Engineer: The surface this antibody Fv covers on the Ahrensia ribonuclease P protein component is a patch of charged loops beside a strand and the end of a helix.

The target sequence: MMRKRAEFLSARNGVRATAKALRCEAQIVGENRDHPRIGFTVTKKNGNAVKRNRIKRRMRAAIQSAKNLKMRDGNNYVFIAKPNALTVPFVTLQSDIADLIRKSHKRLDVRPAAHNAKPDV

The starting Fv: VH: EVQLVESGGGLVQPGGSLRLSCAASGFTSYLYRVHWVRKAPGKGLEWVARISSLNGTTRYADSVKGRFTISADTSKNTAYLQMNSLRAEDTAVYYCSRQDLLLYDYMYYWGQGTLVTVSS VL: DIQMTQSPSSLSASVGDRVTITCRASQDVEDRVAWYQEKPGKAPKLLIYSTSNLESGVPSRFSGSRSGTDFTLTISSLQPEDFATYYCQQYFSRPPTFGQGTKVEIK

How should I read the positions and results?

Analyst: H: and L: mark the binder's heavy and light chains, and unprefixed residues are the target's. Numbering is sequential along each chain, not an antibody scheme. All structures and outcomes here are computed predictions, with no assay behind them. Each variant is compared with the template, the best design so far.

Engineer: Relative to the starting template, would H:N55T in CDR-H2 be expected to raise or lower binding?

Analyst: Lower it, most likely. The asparagine hydrogen-bonds to the backbone of M71, and the variant has no reliable predicted placement. Threonine is polar too, but shorter and branched, so it may not reach that backbone.

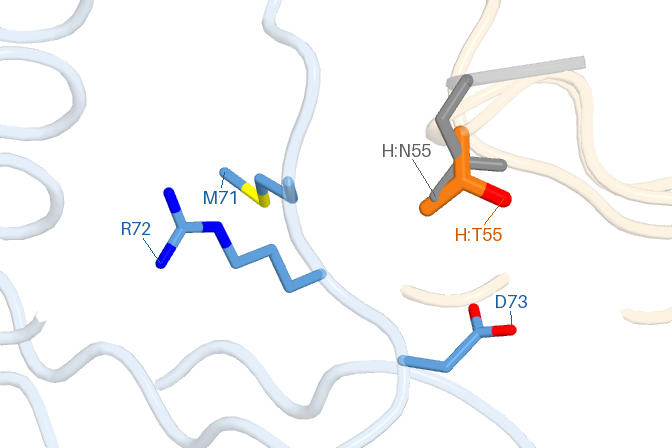
H:N55T near M71, R72 and D73, with the old side chain gray, the new one orange and target residues blue. Here and below, any dashes link polar atoms that lie close in one sampled model; the text goes by what most predictions agree on, which may be fewer bonds.

Engineer: Does H:S29I in CDR-H1 improve recognition of the target?

Analyst: No, predicted recognition worsens. Serine only grazes Q64, and with isoleucine the complex becomes uncertain. A bulky hydrophobe may fit poorly here, though so faint a contact explains little.

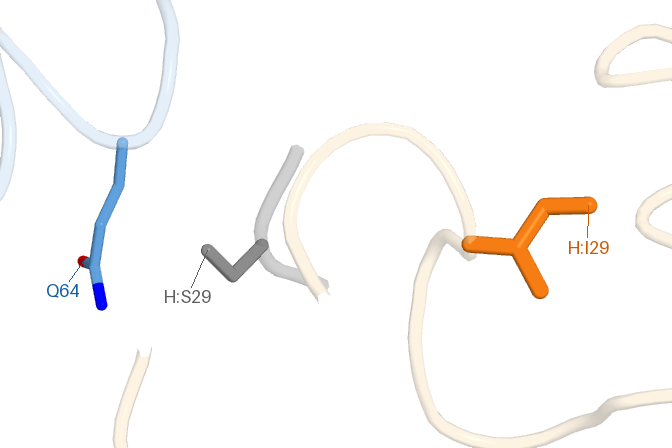
H:S29I near Q64, with the variant overlaid on the earlier pose.

Engineer: Identify the impact of the neighboring H:Y30Q on binding strength.

Analyst: Predicted strength decreases. H:Y30 lies against S65 and K67 and makes a backbone-to-backbone hydrogen bond with Q64. The glutamine variant cannot be placed with confidence. Losing the ring's broad surface might loosen this edge.

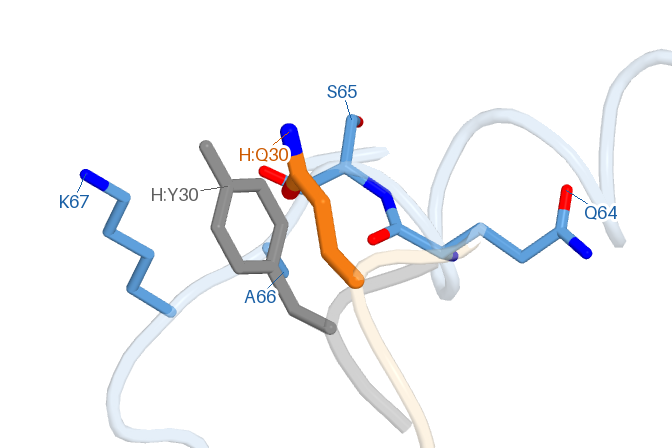
H:Y30Q overlaid on the earlier pose, beside Q64, S65, A66 and K67.

Engineer: Claim: the H:N55H variant is a better binder than the template. Agree or disagree?

Analyst: Disagree; it is predicted to bind worse, again without a trustworthy pose. With both a shorter side chain and a bulkier ring faring poorly, the bond to M71 probably depends on the geometry of asparagine's amide.

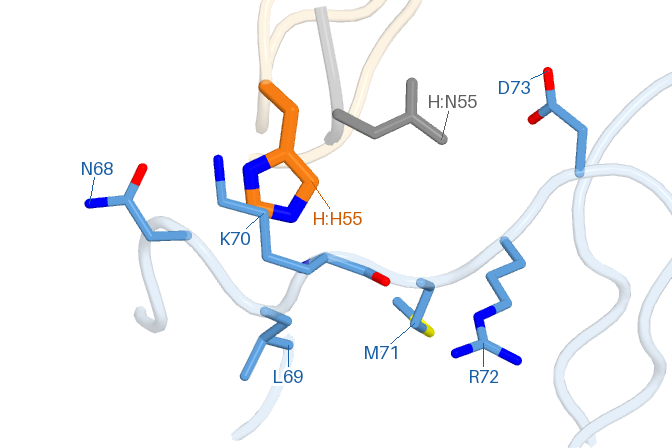
H:N55H overlaid on the earlier pose, beside N68 through D73.

Engineer: Would the H:Q99Y variant, in CDR-H3, outcompete the template?

Analyst: No, it is expected to lose. Glutamine lightly brushes D34 and H35, while tyrosine leaves the docking unresolved. The ring could crowd that loop, but that is a guess.

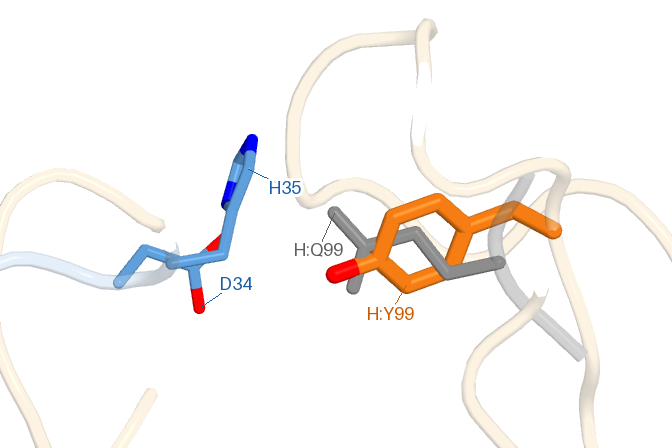
H:Q99Y overlaid on the earlier pose, near D34 and H35.

Engineer: Would H:R33S in CDR-H1 raise or lower binding?

Analyst: Raise it, by a large predicted margin, and this becomes the template. The arginine forms salt bridges with D34 and D73, bonds to the D34 backbone and rests against H35. Serine makes no lasting contact, but other residues step in: H:R50 bonds to the D34 backbone, H:N55 to D73 and H:Q99 to H35. With H:R50 and L:R94 already pairing with D73, I infer that the arginine was crowding a well-served site.

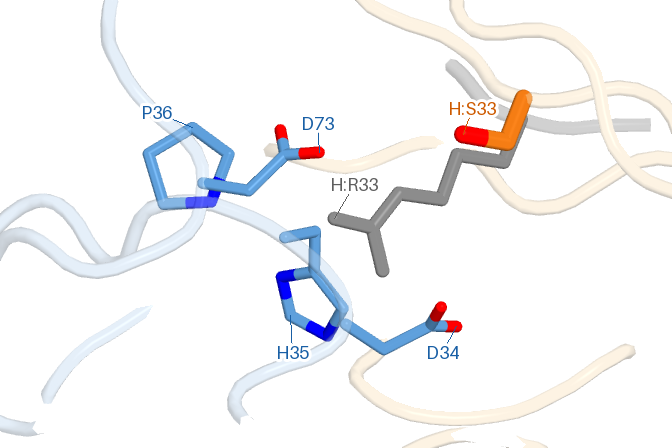
H:R33S beside D34, H35, P36 and D73.

Engineer: Do H:R50N in CDR-H2 and H:L103Q in CDR-H3 together improve recognition?

Analyst: No, predicted recognition worsens sharply. H:R50 bridges to D34 and D73 and bonds to the D34 backbone, whereas the short, neutral asparagine hardly reaches D34. The backbone hydrogen bond between H:103 and R3 survives. Lost charge pairing is the likelier cause, although the mutations are not separated.

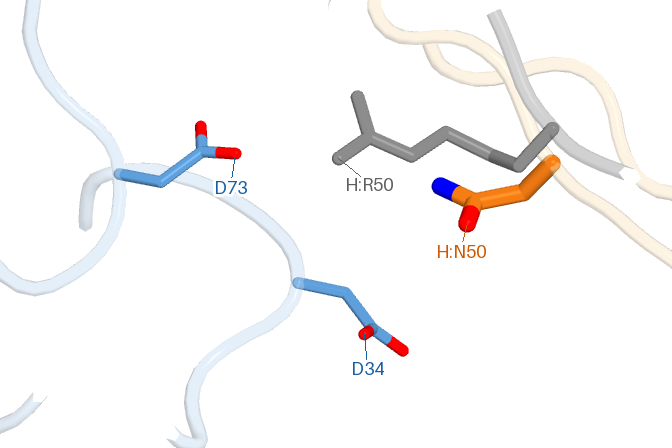
H:R50N beside D34 and D73.

Engineer: What is the impact of H:L102F in CDR-H3 with L:S93Y in CDR-L3?

Analyst: Modelled binding strength decreases. Leucine nestles among I38, F40, I63 and Q64; phenylalanine keeps F40 and Q64 and reaches R60, but leaves both isoleucines. L:Y93 leans on N32 in place of serine's hydrogen bond to its backbone. The binder shifts, gaining backbone bonds to I38 and K70 but losing those to D34, R3 and M1. Either larger ring could be displacing it.

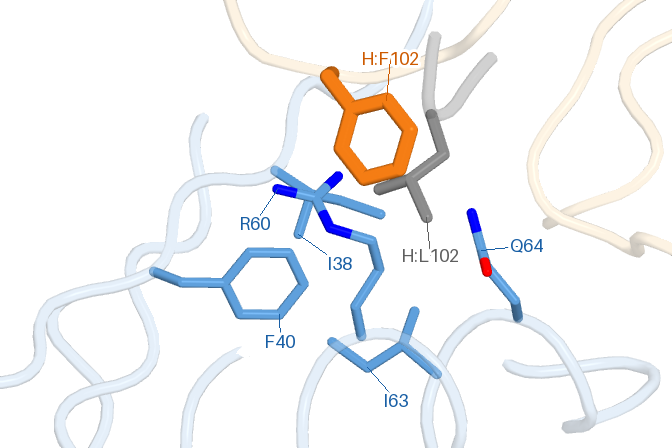
H:L102F among I38, F40, R60, I63 and Q64.

Engineer: Claim: H:Y30R makes a better binder. Agree or disagree?

Analyst: Disagree; it is predicted to be about equal, so tyrosine stays. The ring here covers S65, A66 and K67, while arginine just skims Q64 and S65. Elsewhere, H:S33 picks up H35 and L:F92 meets R33, as hydrogen bonds to D34, D73 and H35 drop away. A ring is apparently not essential in this template, and the contacts don't explain why arginine fares better than glutamine did.

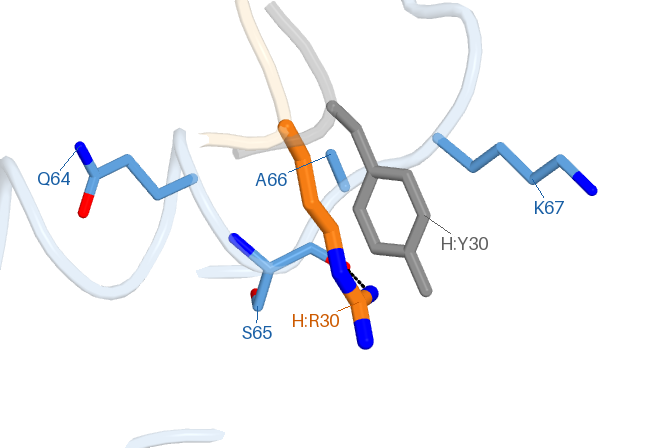
H:Y30R beside Q64, S65, A66 and K67.

Engineer: Would the L:P96R variant, in CDR-L3, outcompete the template?

Analyst: Yes, the prediction says it would, and it is carried forward. Proline is only marginally in contact with D34. Arginine lies against that aspartate and forms a salt bridge with it, so its reach and charge plausibly suit this side of the loop.

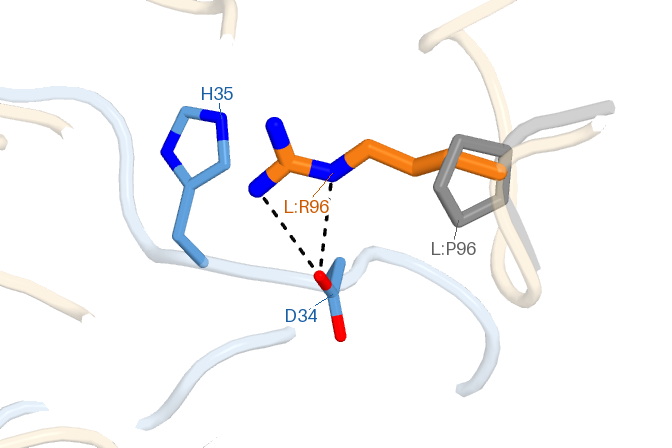
L:P96R beside D34 and H35.

Engineer: Would H:L102Y with L:E30W, in CDR-L1, raise or lower binding?

Analyst: Lower it greatly, in the prediction. H:L102 sits in its largely hydrophobic patch, L:E30 has no consistent partner, and the variant yields no dependable complex. Tyrosine may be too large and polar for the patch, but the tryptophan could also be responsible.

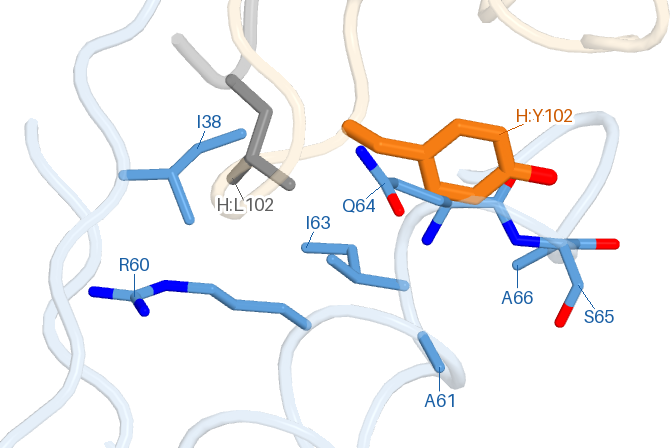
H:L102Y overlaid on the earlier pose, near I38, R60, A61 and I63 through A66.

Engineer: Do H:L54G and H:R59I, both in CDR-H2, improve recognition?

Analyst: Yes, predicted recognition improves, and both join the template. H:L54 contacts P36, L69 and M71; glycine only skirts N68 through K70. H:R59 gives up salt bridges to D34 and D73 for isoleucine resting on D34. Meanwhile H:L31 gains M71, H:L102 bonds backbone to backbone with M1, and H:D105 bonds to H35, although H:L31 leaves Q64, H:Q99 leaves H35 and H:R50 loses its D34 bridge. Less bulk and less clustered positive charge may let the loops settle, but neither mutation can be credited alone.

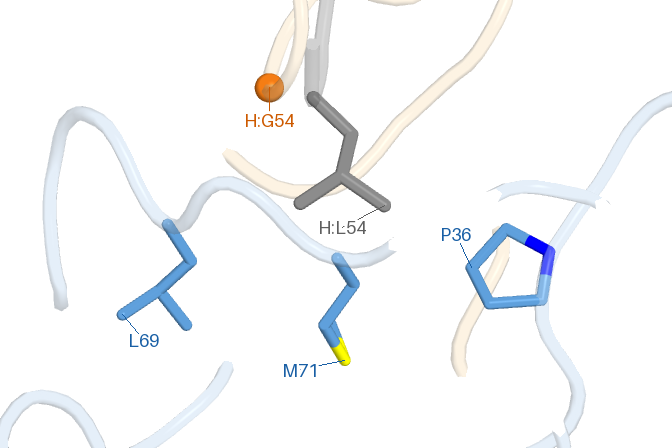
H:L54G near P36, L69 and M71.

Engineer: Identify the impact of H:L31I in CDR-H1.

Analyst: Computed binding strength decreases. Isoleucine keeps leucine's contacts with I63 and M71 and adds L69, but H:L102 loses F40, R60 and its bond to M1. Branching closer to the backbone may nudge CDR-H3 out of its seat.

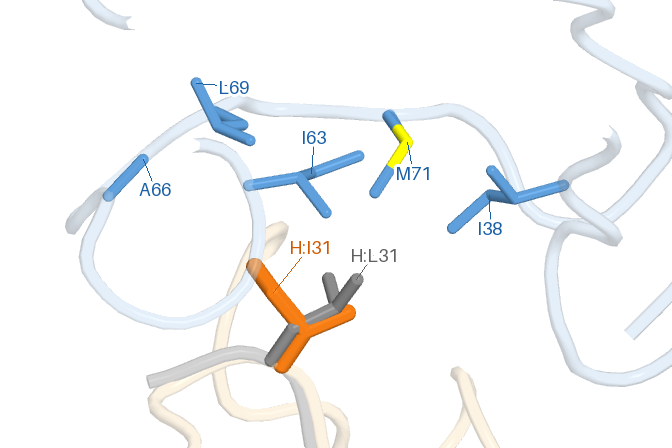
H:L31I among I38, I63, A66, L69 and M71.

Engineer: Claim: H:Y30D binds better than the template. Agree or disagree?

Analyst: Disagree; it is expected to bind worse. Aspartate makes a salt bridge with K67, but tyrosine's backbone bond to Q64 and its packing against S65 and K67 disappear. H:L102 also loses M1 and R60, while H:D105 picks up M1. An exposed charge pair probably repays too little of that.

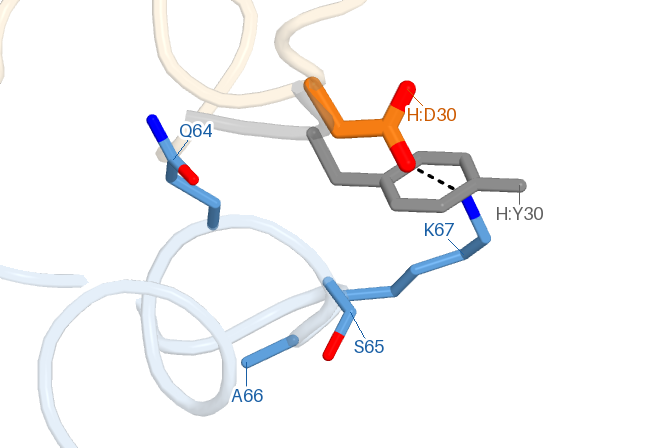
H:Y30D beside Q64, S65, A66 and K67.

Engineer: Would H:L103V with the framework mutation L:Y49K outcompete the template?

Analyst: No, it is predicted to lose. Both original residues brush R3, the leucine also M1, and neither replacement holds a contact. H:R50 and H:Q99 regain links to D34 and H35, but H:I59 loses D34, H:L102 its M1 bond and H:D105 its H35 bond. Shortening the leucine or putting lysine near a basic segment could each contribute.

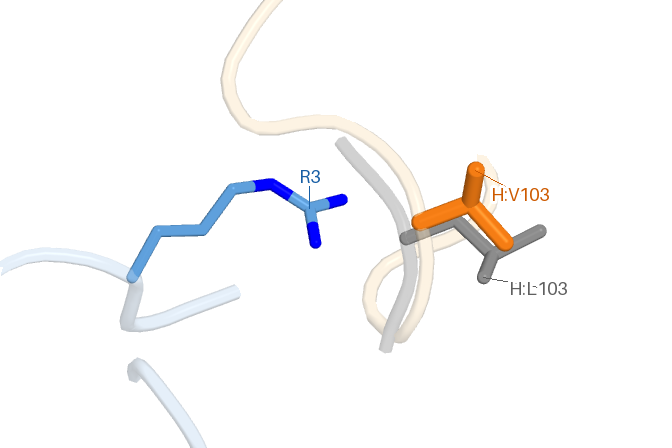
H:L103V near R3.

Engineer: Would L:R94N in CDR-L3 raise or lower binding?

Analyst: Lower it, and the predicted drop is large. The backbone bond with N32 persists, but the side chain's packing moves from N32 to D34. Despite some new polar contacts elsewhere, H:I59 loses D34, H:L31 loses I63 and H:L102 its M1 bond. Arginine's long side chain may brace the target loop in a way that supports the wider interface.

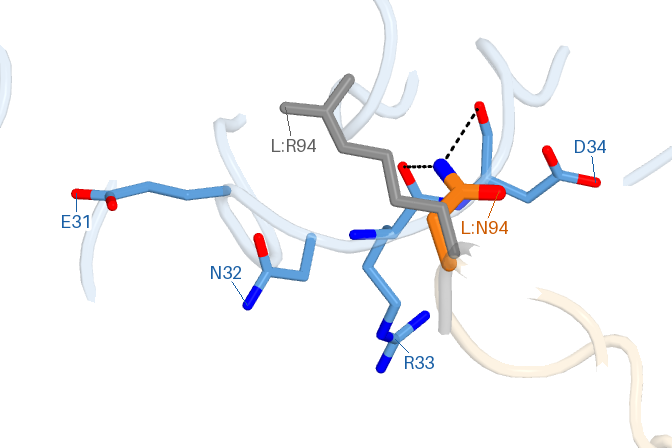
L:R94N beside E31, N32, R33 and D34.

Engineer: Does L:Y49L on its own improve recognition?

Analyst: No, predicted recognition is far worse. Tyrosine has only a glancing contact with R3, and leucine has no stable one. L:E30 and L:R94 gain salt bridges to R33 and D73, while H:I59 loses D34 and H:L102 loses M1 and R60. The local contact doesn't explain such a drop. Since the lysine variant also loses the D34 and M1 contacts, the ring may help position the heavy-chain loops.

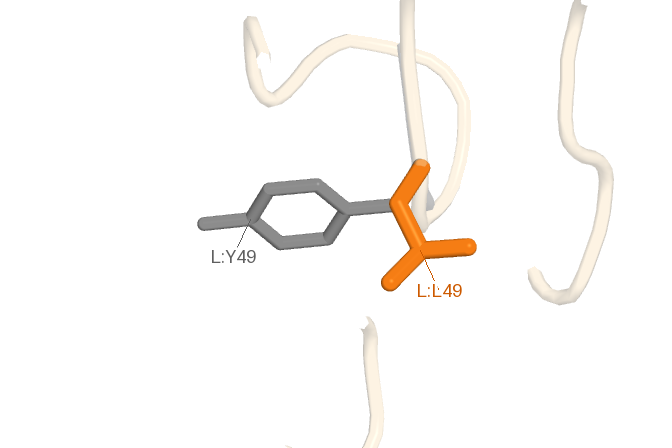
L:Y49L with the old binder overlaid on the new pose, and no target residue close enough to draw.

Engineer: Which design comes out best overall?

Analyst: The one carrying H:R33S, H:L54G, H:R59I and L:P96R. It is predicted to bind far better than the start, with a confidently modelled interface.

Its sequence: VH: EVQLVESGGGLVQPGGSLRLSCAASGFTSYLYSVHWVRKAPGKGLEWVARISSGNGTTIYADSVKGRFTISADTSKNTAYLQMNSLRAEDTAVYYCSRQDLLLYDYMYYWGQGTLVTVSS VL: DIQMTQSPSSLSASVGDRVTITCRASQDVEDRVAWYQEKPGKAPKLLIYSTSNLESGVPSRFSGSRSGTDFTLTISSLQPEDFATYYCQQYFSRPRTFGQGTKVEIK

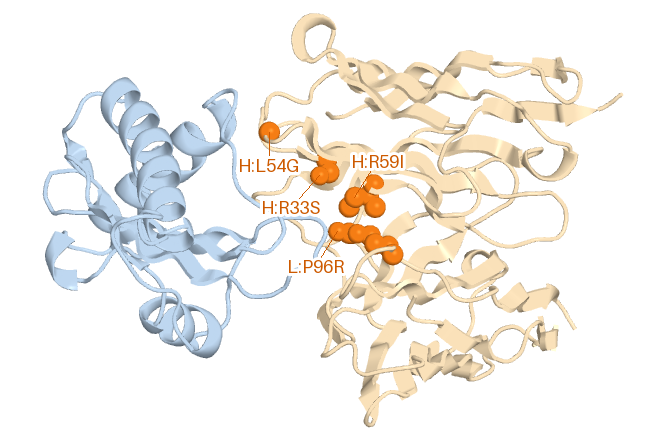
The final complex, target pale blue and binder pale orange, with side chains that differ from the start as orange spheres.

Engineer: So what does this target want from a binder?

Analyst: Around D34 and D73, the predictions favor well-placed arginines with room between them. H:R50 pairs with D73 and holds the D34 backbone, L:R96 pairs with D34 and bonds to H35, and L:R94 lies along N32. They favor a small residue at H:33 and, as a pair, glycine at H:54 with isoleucine at H:59. Asparagine at H:55 supplies hydrogen bonds to the M71 backbone and D73.

On the hydrophobic side, they favor leucine at H:102, against I38, F40 and I63, and at H:31, against I63 and M71. Tyrosine suits the helix end at H:30, though arginine comes out about level. The final model also pairs H:D105 with R37, L:D31 with K4 and L:R32 with E7, but no variant probes those positions.

The predictions argue against added bulk at H:29 or H:99, against replacing L:Y49 despite its faint contact, and, less certainly because they come in paired mutations, against aromatic rings at H:102. They also discourage counting on a new salt bridge when it costs packing and backbone hydrogen bonds.